The target was protein E6 from Micromys minutus papillomavirus.

Target sequence: MPQPTRPYSFMELCREYTLEQLLKFLNVTLDTLMLPCHFCSSFMDLNNKASYLASQLKVIVKDCCFKGACIKCRRKLAFAERQKYQVCVGEADLVEAMVGSHVINLTVRCSECLALLTASEKLDAKCELQTFILVRHMWRTSCRACRTPAIEC

Starting minibinder: QRFEFPGLSLEEQNPEIAKLAKKYFDKYKKGDEESIAVLIQLYRQLLRTILEEEEEAIENGTEDEFDKILRILLAGDRNLDFLNQ

Modelled complex:
Amino acid sequence: MPQPTRPYSFMELCREYTLEQLLKFLNVTLDTLMLPCHFCSSFMDLNNKASYLASQLKVIVKDCCFKGACIKCRRKLAFAERQKYQVCVGEADLVEAMVGSHVINLTVRCSECLALLTASEKLDAKCELQTFILVRHMWRTSCRACRTPAIEC
Amino acid sequence: QRFEFPGLSLEEQNPEIAKLAKKYFDKYKKGDEESIAVLIQLYRQLLRTILEEEEEAIENGTEDEFDKILRILLAGDRNLDFLNQ
């Protein structure tokens, strides 16, 4: 249903899209968008699409198709990345010393689901002395949603 | 698992740097403020190695599928200025 009246051009398929930009490009709503997960091939439900939208992750373009990553597969991917590329851990004071900037001005993604942290989440992480993990060249810590489930047994 | 990378972690590949980082991290936590400069230098060295290997894999077309997907998902997030300070 959300297909254009003509094939996508090479330039349209090579562009980097956030999910918000994809919705505008396809002229569809989040509810009507048919977005399969790249990893498990299941179409993402509205909760997964809303989580993806809020995360500000880019959309995957492969085989002339737009794909996302459901929360379950995002968590597996983030875990595998940490296992291979974790460099060090620290609290916000170490992070700020290493980067030369206040943590609120730093792009931080969730260590568990890769969602972009809000300013309030970064401030909470600093005030609550959360562990930050350096994965490759980017600092990560738990977002509000992932922090609560990880504590629950 | 299908999300498992083959081979050793960065810490396992670089045990001498990891050992020194632990030493200077302990000093920093005990109030030795000058240890932060050594820690930064050690981690910058490790990060430069990671980035050089990534660039080489992209140029040679040998990039692992998981690394490629992460690069796509996280496109535009990189801030590398602290590596050049």

Every structure and every verdict on binding here came from computation, and none from experiment.

The first variant, L47F/I69W/L73F, was predicted to be harmful relative to the starting design. In the binder's third helix, Trp69 added a hydrogen bond to target His38, and Phe73 reached further across the target to Phe39, Ala69 and Leu77. In the second helix, Phe47 exchanged target Arg136 for Leu134. However, binder Phe25, Ile36 and Leu46 lost hydrophobic contacts, suggesting that the added bulk disturbed the fit elsewhere.

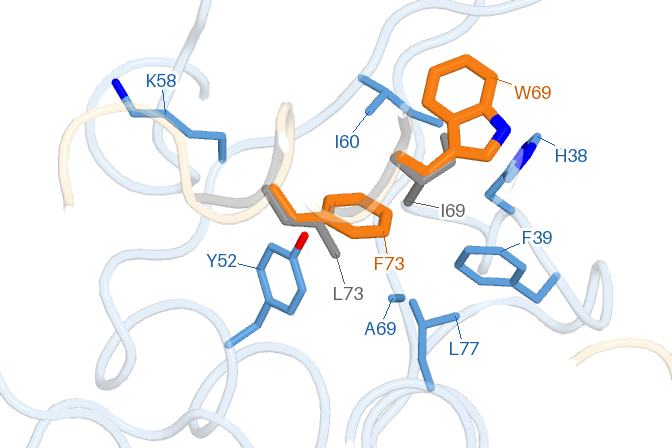
L73F and I69W near target His38, Phe39, Ile60 and Leu77, with old side chains gray, new ones orange and target residues blue. These views use one predicted model apiece and draw its polar contacts as dashes; the description keeps to bonds found in a majority of the models.

I40Q/E54M was predicted to be helpful and became the incumbent, the design to beat. Both mutations lay in the second helix. Gln40 stayed against target Met98 and added a hydrogen bond, impossible for an isoleucine side chain, to the backbone of Ala97. Where Glu54 had lacked a steady partner, the flexible, nonpolar Met54 rested on target Arg136 and His137. Either mutation could have supplied the gain.

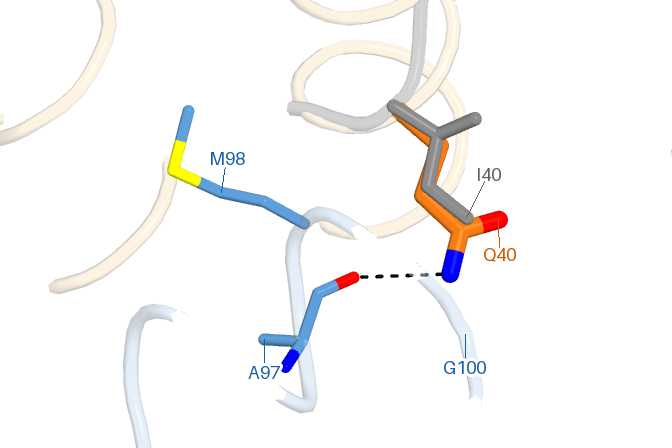
I40Q beside target Ala97, Met98 and Gly100, with the old binder overlaid on the new pose.

The prediction for Y43M/L51F/M54Y, all in the second helix, was harmful. Binder Tyr43 had touched target Met98, Val99 and Trp139 and hydrogen-bonded to the last; methionine retained only Met98. Phe51 still met target His137, Tyr54 lost it, and the binder shifted. Removing the ring and hydroxyl at 43 was a plausible cause, though not an isolated one.

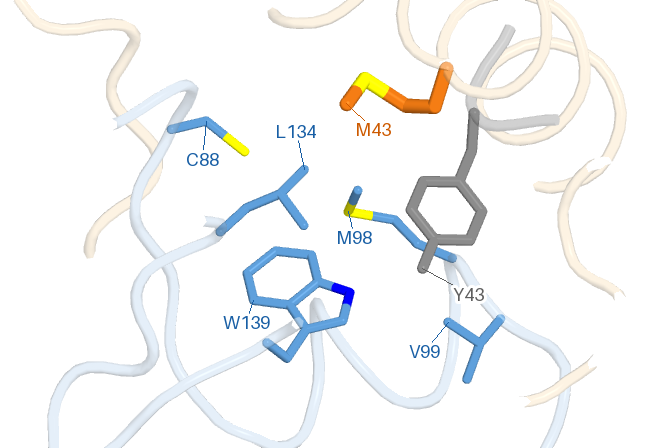
Y43M among target Met98, Val99 and Trp139.

E11Y/L51T was predicted to be harmless, leaving the incumbent in place. In the first helix, Tyr11 reached target Tyr85, Val87 and Arg136, where glutamate had made no lasting contact, and Thr51 preserved leucine's contact with target His137. The extra aromatic packing brought no evident net benefit.

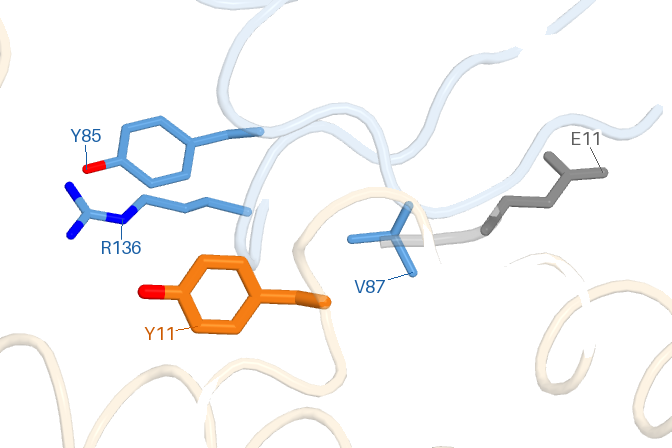
E11Y near target Tyr85, Val87 and Arg136, with the old binder superimposed.

G7E/L51T/F66D came out neutral in the prediction and was not kept. Loop position 7 remained without a partner, and Thr51 again met target His137. In the third helix, Phe66 had covered target Leu77, Ala80, Glu81 and Lys84, whereas aspartate reached only Leu77. The binder shifted and gained contacts near its N terminus, which may have offset the missing ring.

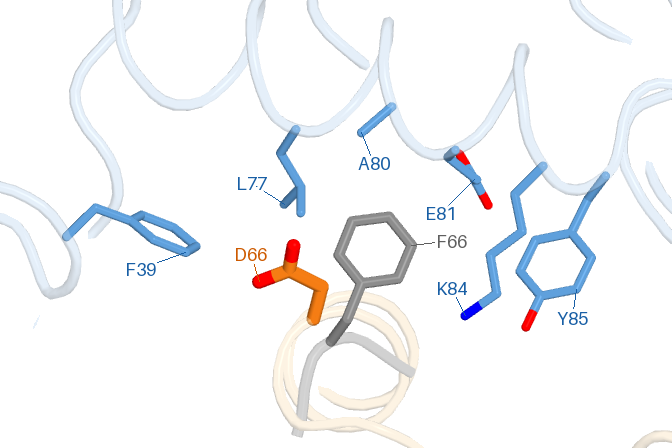
F66D facing target Leu77, Ala80, Glu81 and Lys84.

For E11D/A75K, the predicted effect was negligible, and the incumbent stood. Asp11 was as unengaged as Glu11. In the loop after the third helix, Lys75 kept the backbone hydrogen bond to target Lys58 and formed a salt bridge with Glu16. Meanwhile the bridge from binder Glu65 to target Lys62 disappeared, so one ion pair may simply have replaced another.

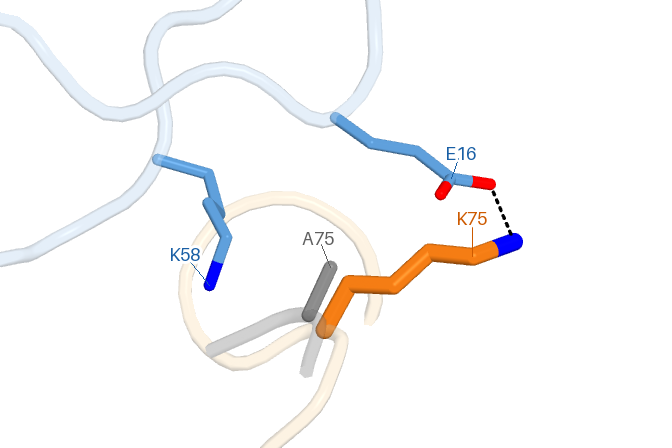
A75K with target Glu16 and Lys58.

L47W/E65T/Q85V was predicted to be harmful. Trp47 added a hydrogen bond to the backbone of target His137, but Thr65 gave up the salt bridge to target Lys62, and the binder's last residue still only grazed Val99 on the target. The binder moved, drawing its Phe25 and Leu39 off target Ala97. As with Phe47 earlier, a large ring here accompanied lost packing elsewhere.

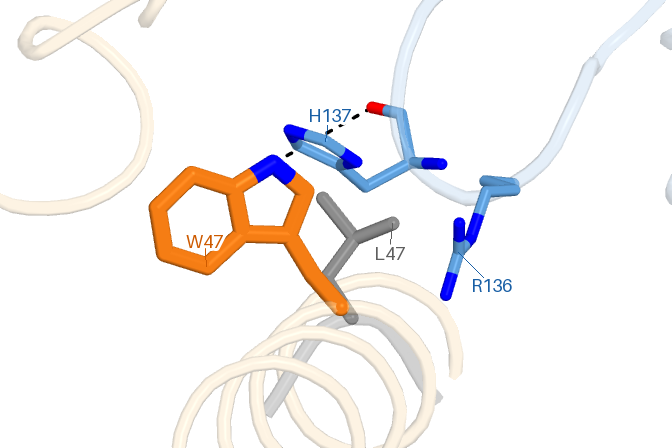
L47W beside target Arg136 and His137.

D64T/L73M was computed to be harmless but offered no advance. Thr64, just before the third helix, surrendered aspartate's salt bridge to target Lys84. Met73 preserved the main-chain hydrogen bond with target Lys58 and the contact with Ile60, while trading Leu57 for Leu77. The mutations could have been individually neutral or could have cancelled out.

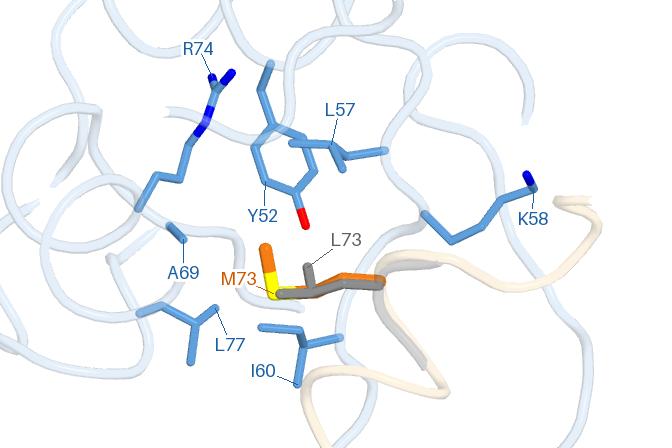
L73M among target Leu57, Lys58, Ile60 and Leu77.

With F25Y/Q40K/I69A, the modelled effect was harmful. In the first helix, Phe25 had lain across target Asp93, Leu94 and Ala97; tyrosine hydrogen-bonded to Asp93 and the Glu91 backbone but packed only against Leu94. Lys40 lost the hydrogen bond to target Ala97, and the short Ala69 let go of target His38 and Ile60. Binder Tyr43 also parted from target Trp139, so the cost may have been cumulative.

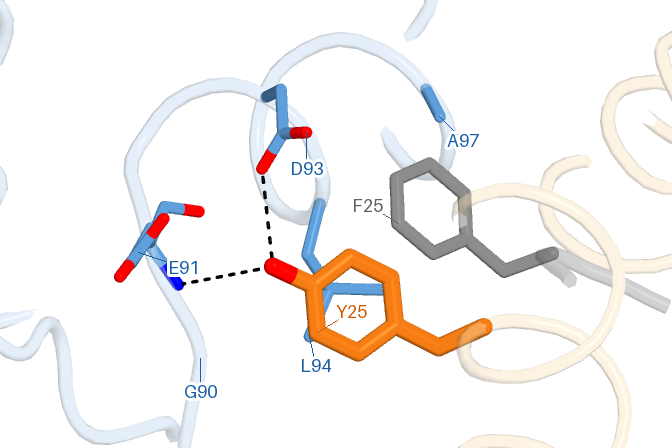
F25Y near target Glu91, Asp93, Leu94 and Ala97.

The first-helix pair L10Y/F25K was predicted to be harmful. Tyr10 engaged target Lys84, Tyr85, Val87 and Arg136, a region that leucine had only brushed. Lys25, however, left the target patch around Leu94 and Ala97 altogether. A charged side chain was probably a poor substitute for a phenyl ring on that largely nonpolar surface.

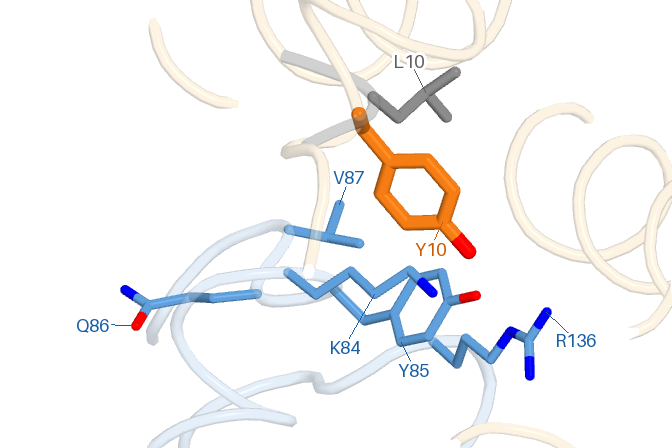
L10Y near target Lys84, Tyr85, Val87 and Arg136, with the old binder overlaid.

F25N/L39W/Q40W was predicted to be severely harmful. Asn25 abandoned phenylalanine's patch and hydrogen-bonded to the target backbone at Val87 and Val89. Trp39 met target Leu94 in place of Ala97 and Met98, while Trp40 bonded to the backbone of target Met98 instead of Ala97. The new hydrogen bonds apparently could not compensate for removing one ring and crowding two larger ones into the second helix.

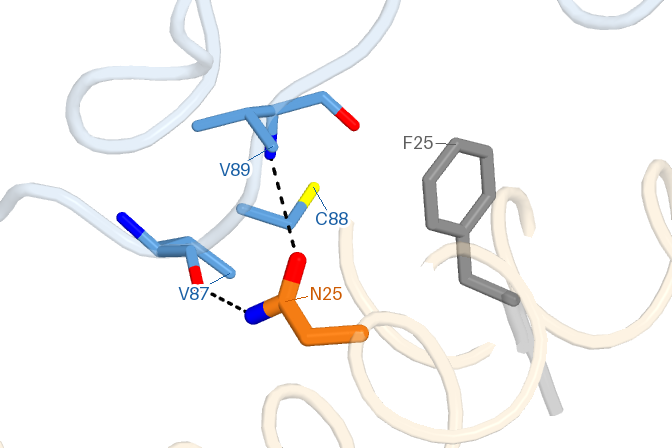
F25N beside target Val87, Cys88 and Val89, with the old binder superimposed.

The loop mutations G7D/D77F were very harmful by prediction. Binder Gly7 had made no steady contact, but Asp77 had formed a salt bridge with target Arg109 and touched Met138. The variant could not be placed reliably on the target, so its contacts offered no explanation. Loss of the ion pair was a reasonable suspect, although replacing a flexible glycine could also have mattered.

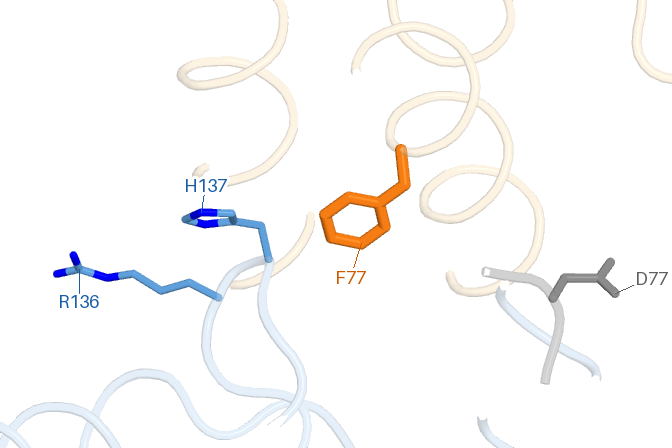
D77F with target Arg136 and His137, the old binder overlaid on the new pose.

L70E/Q85Y was predicted to be probably harmful. In the third helix, Leu70 had rested on target Leu77 and Glu81. Glutamate formed salt bridges with target Arg136 and Arg140, but lost Leu77 and brought its negative charge close to Glu81. Binder Phe66 also shed contacts, while Tyr85 at the binder's end remained peripheral. Repulsion and poorer packing may have outweighed the new bridges.

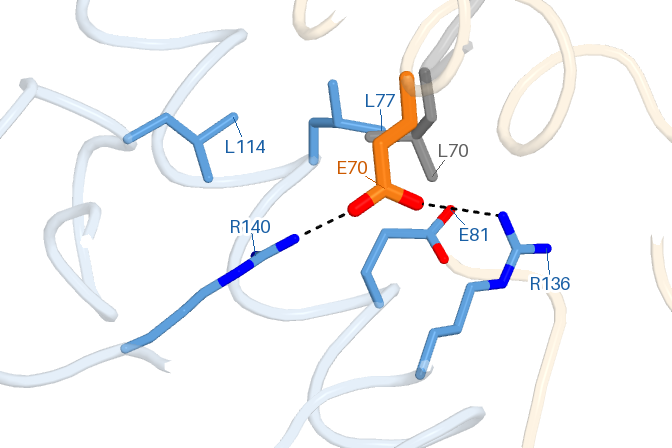
L70E among target Leu77, Glu81, Arg136 and Arg140.

F25I/Y43I, which exchanged two aromatic side chains for branched ones, was computed to be harmful. Ile25 held only target Leu94. Ile43 kept target Met98 but swapped Val99 and Trp139 for Val87 and Cys88, forfeiting its hydrogen bond, and the binder shifted. Hydrophobicity alone seemed insufficient at one or both positions.

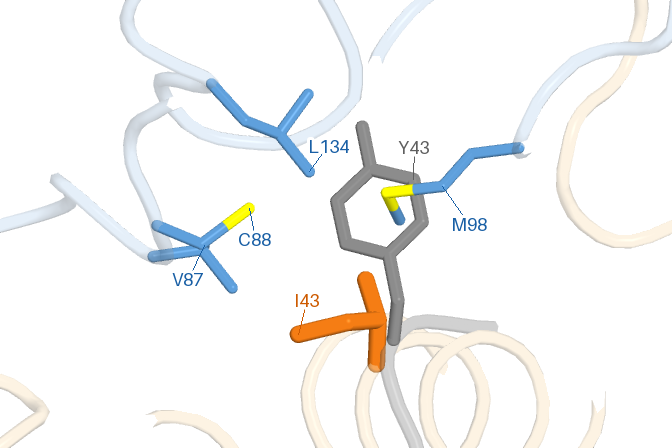
Y43I near target Val87, Cys88 and Met98, with the old binder overlaid.

L39V/L73M was predicted to be helpful and replaced the incumbent. The smaller Val39 retained leucine's contacts with target Ala97 and Met98, and Met73 again reached target Leu77. The first helix gained contacts too: binder Ala18 met target Cys88, and binder Lys22 engaged target Val89 and Leu94. Trimming residue 39 may have let that helix settle closer. Since L73M had earlier been paired with the loss of a salt bridge, a contribution from methionine also remained possible.

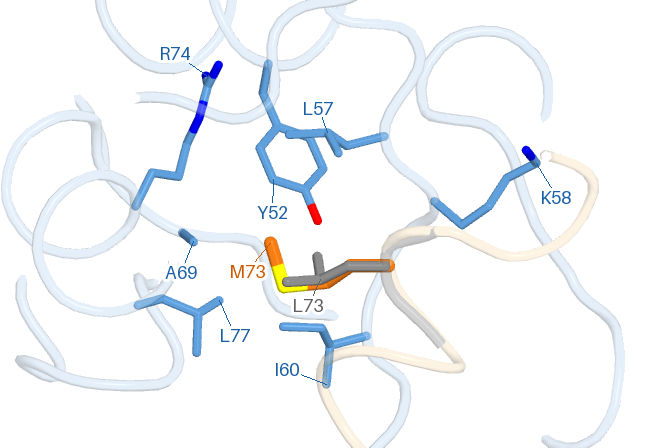
L73M beside target Leu57, Lys58, Ile60 and Leu77.

N14I/Q40K/L47I was slightly helpful in the prediction, and all three mutations were carried forward. In the first helix, Ile14 made a nonpolar contact with target Val87, which asparagine had scarcely reached. Ile47 stayed on target His137, whereas Lys40 lost glutamine's hydrogen bond and only skimmed the surface. A salt bridge also appeared between binder Lys29 and target Asp93. The small gain could not be assigned to one mutation.

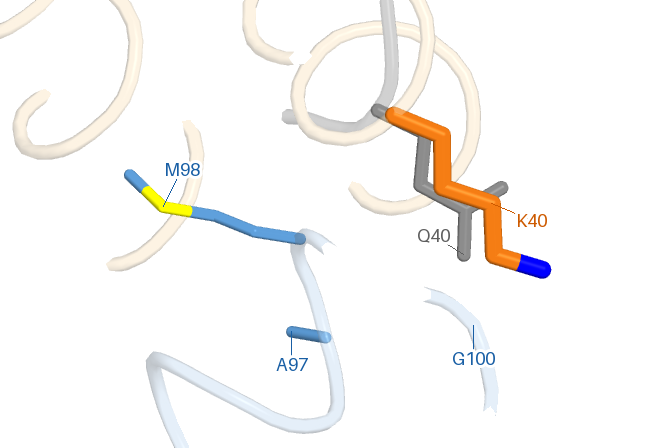
Q40K near target Ala97, Met98 and Gly100.

Against this incumbent, K22Y/I69A was predicted to be harmless, with no gain to retain. Tyr22 reproduced lysine's contact with target Leu94 and its hydrogen bond to the Val89 backbone, and added Cys88. Ala69 kept only target Phe39, but binder Phe66 and Met73 now touched that residue too, perhaps compensating for the missing isoleucine.

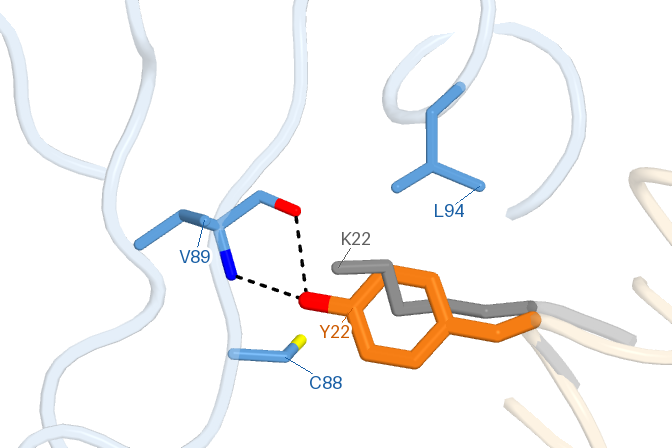
K22Y beside target Cys88, Val89 and Leu94.

K22Y/F25Y/E52K made essentially no predicted difference and was set aside. Tyr22 behaved as before, and position 52 in the second helix had no steady partner with either charge. Tyr25 lost target Asp93 but this time covered both Leu94 and Ala97, suggesting that the patch could accommodate either aromatic ring.

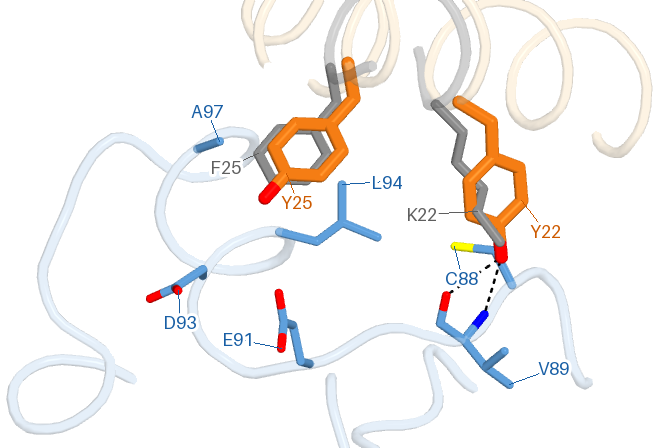
F25Y and K22Y near target Cys88, Val89, Asp93, Leu94 and Ala97.

K22Y/K40Q was modelled as neutral, and the incumbent remained. Tyr22 again added target Cys88, and Gln40 recovered the hydrogen bond to the backbone of target Ala97. Its return without a net gain suggested that this bond was not decisive.

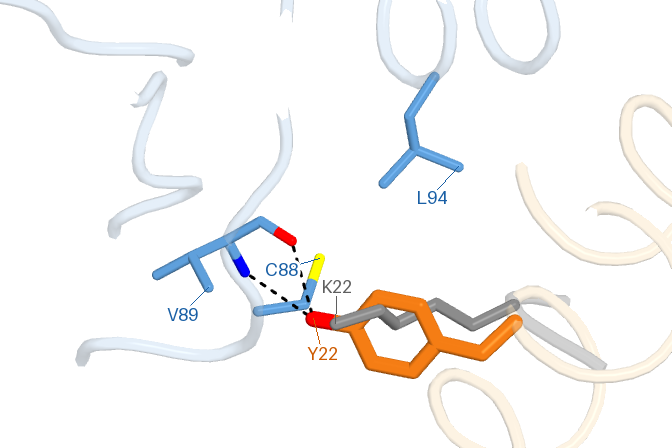
K22Y with target Cys88, Val89 and Leu94.

The best design overall carried N14I/L39V/I40K/L47I/E54M/L73M. It was predicted to bind far better than the start, and its interface was modelled with confidence.

Final sequence: QRFEFPGLSLEEQIPEIAKLAKKYFDKYKKGDEESIAVVKQLYRQLIRTILEEMEEAIENGTEDEFDKILRIMLAGDRNLDFLNQ

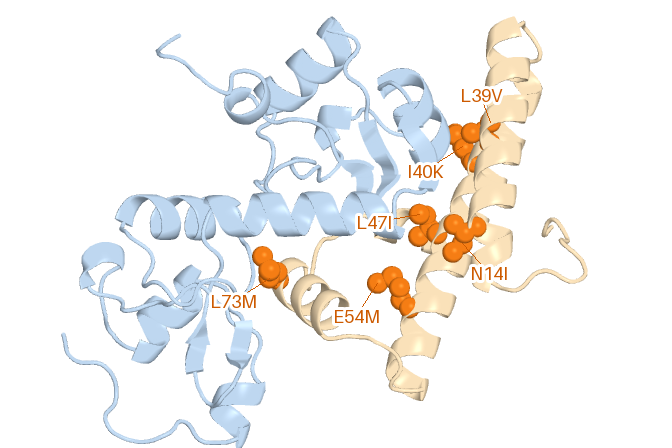
The whole final complex, with the target pale blue, the binder pale orange and side chains that differ from the start as orange spheres.

Because mutations always came in groups, the preferences of single positions remained inferences. Around target Leu94, Ala97 and Met98, the predictions favored an aromatic ring at binder position 25, a compact hydrophobe at 39, and tyrosine at 43, able to reach and hydrogen-bond to target Trp139. They favored aliphatic side chains at binder positions 14 and 47, against target Val87 and His137 respectively, and methionine at 54 along target Arg136 and His137. On the other side of the interface, they favored binder Leu70 and Met73 against target Leu77, a main-chain hydrogen bond from residue 73 to target Lys58, and binder Asp77 opposite target Arg109.

Binder positions 22 and 40 allowed more freedom, accepting lysine or tyrosine and lysine or glutamine, respectively. The predictions disfavored variants that removed the ring at 25 or 43, placed bulky aromatics at 39 or 47, or replaced the acid at 77 with phenylalanine, and probably those with an acid at 70. They tended to reward modest adjustments that preserved packing across the first three helices over new contacts gained at its expense.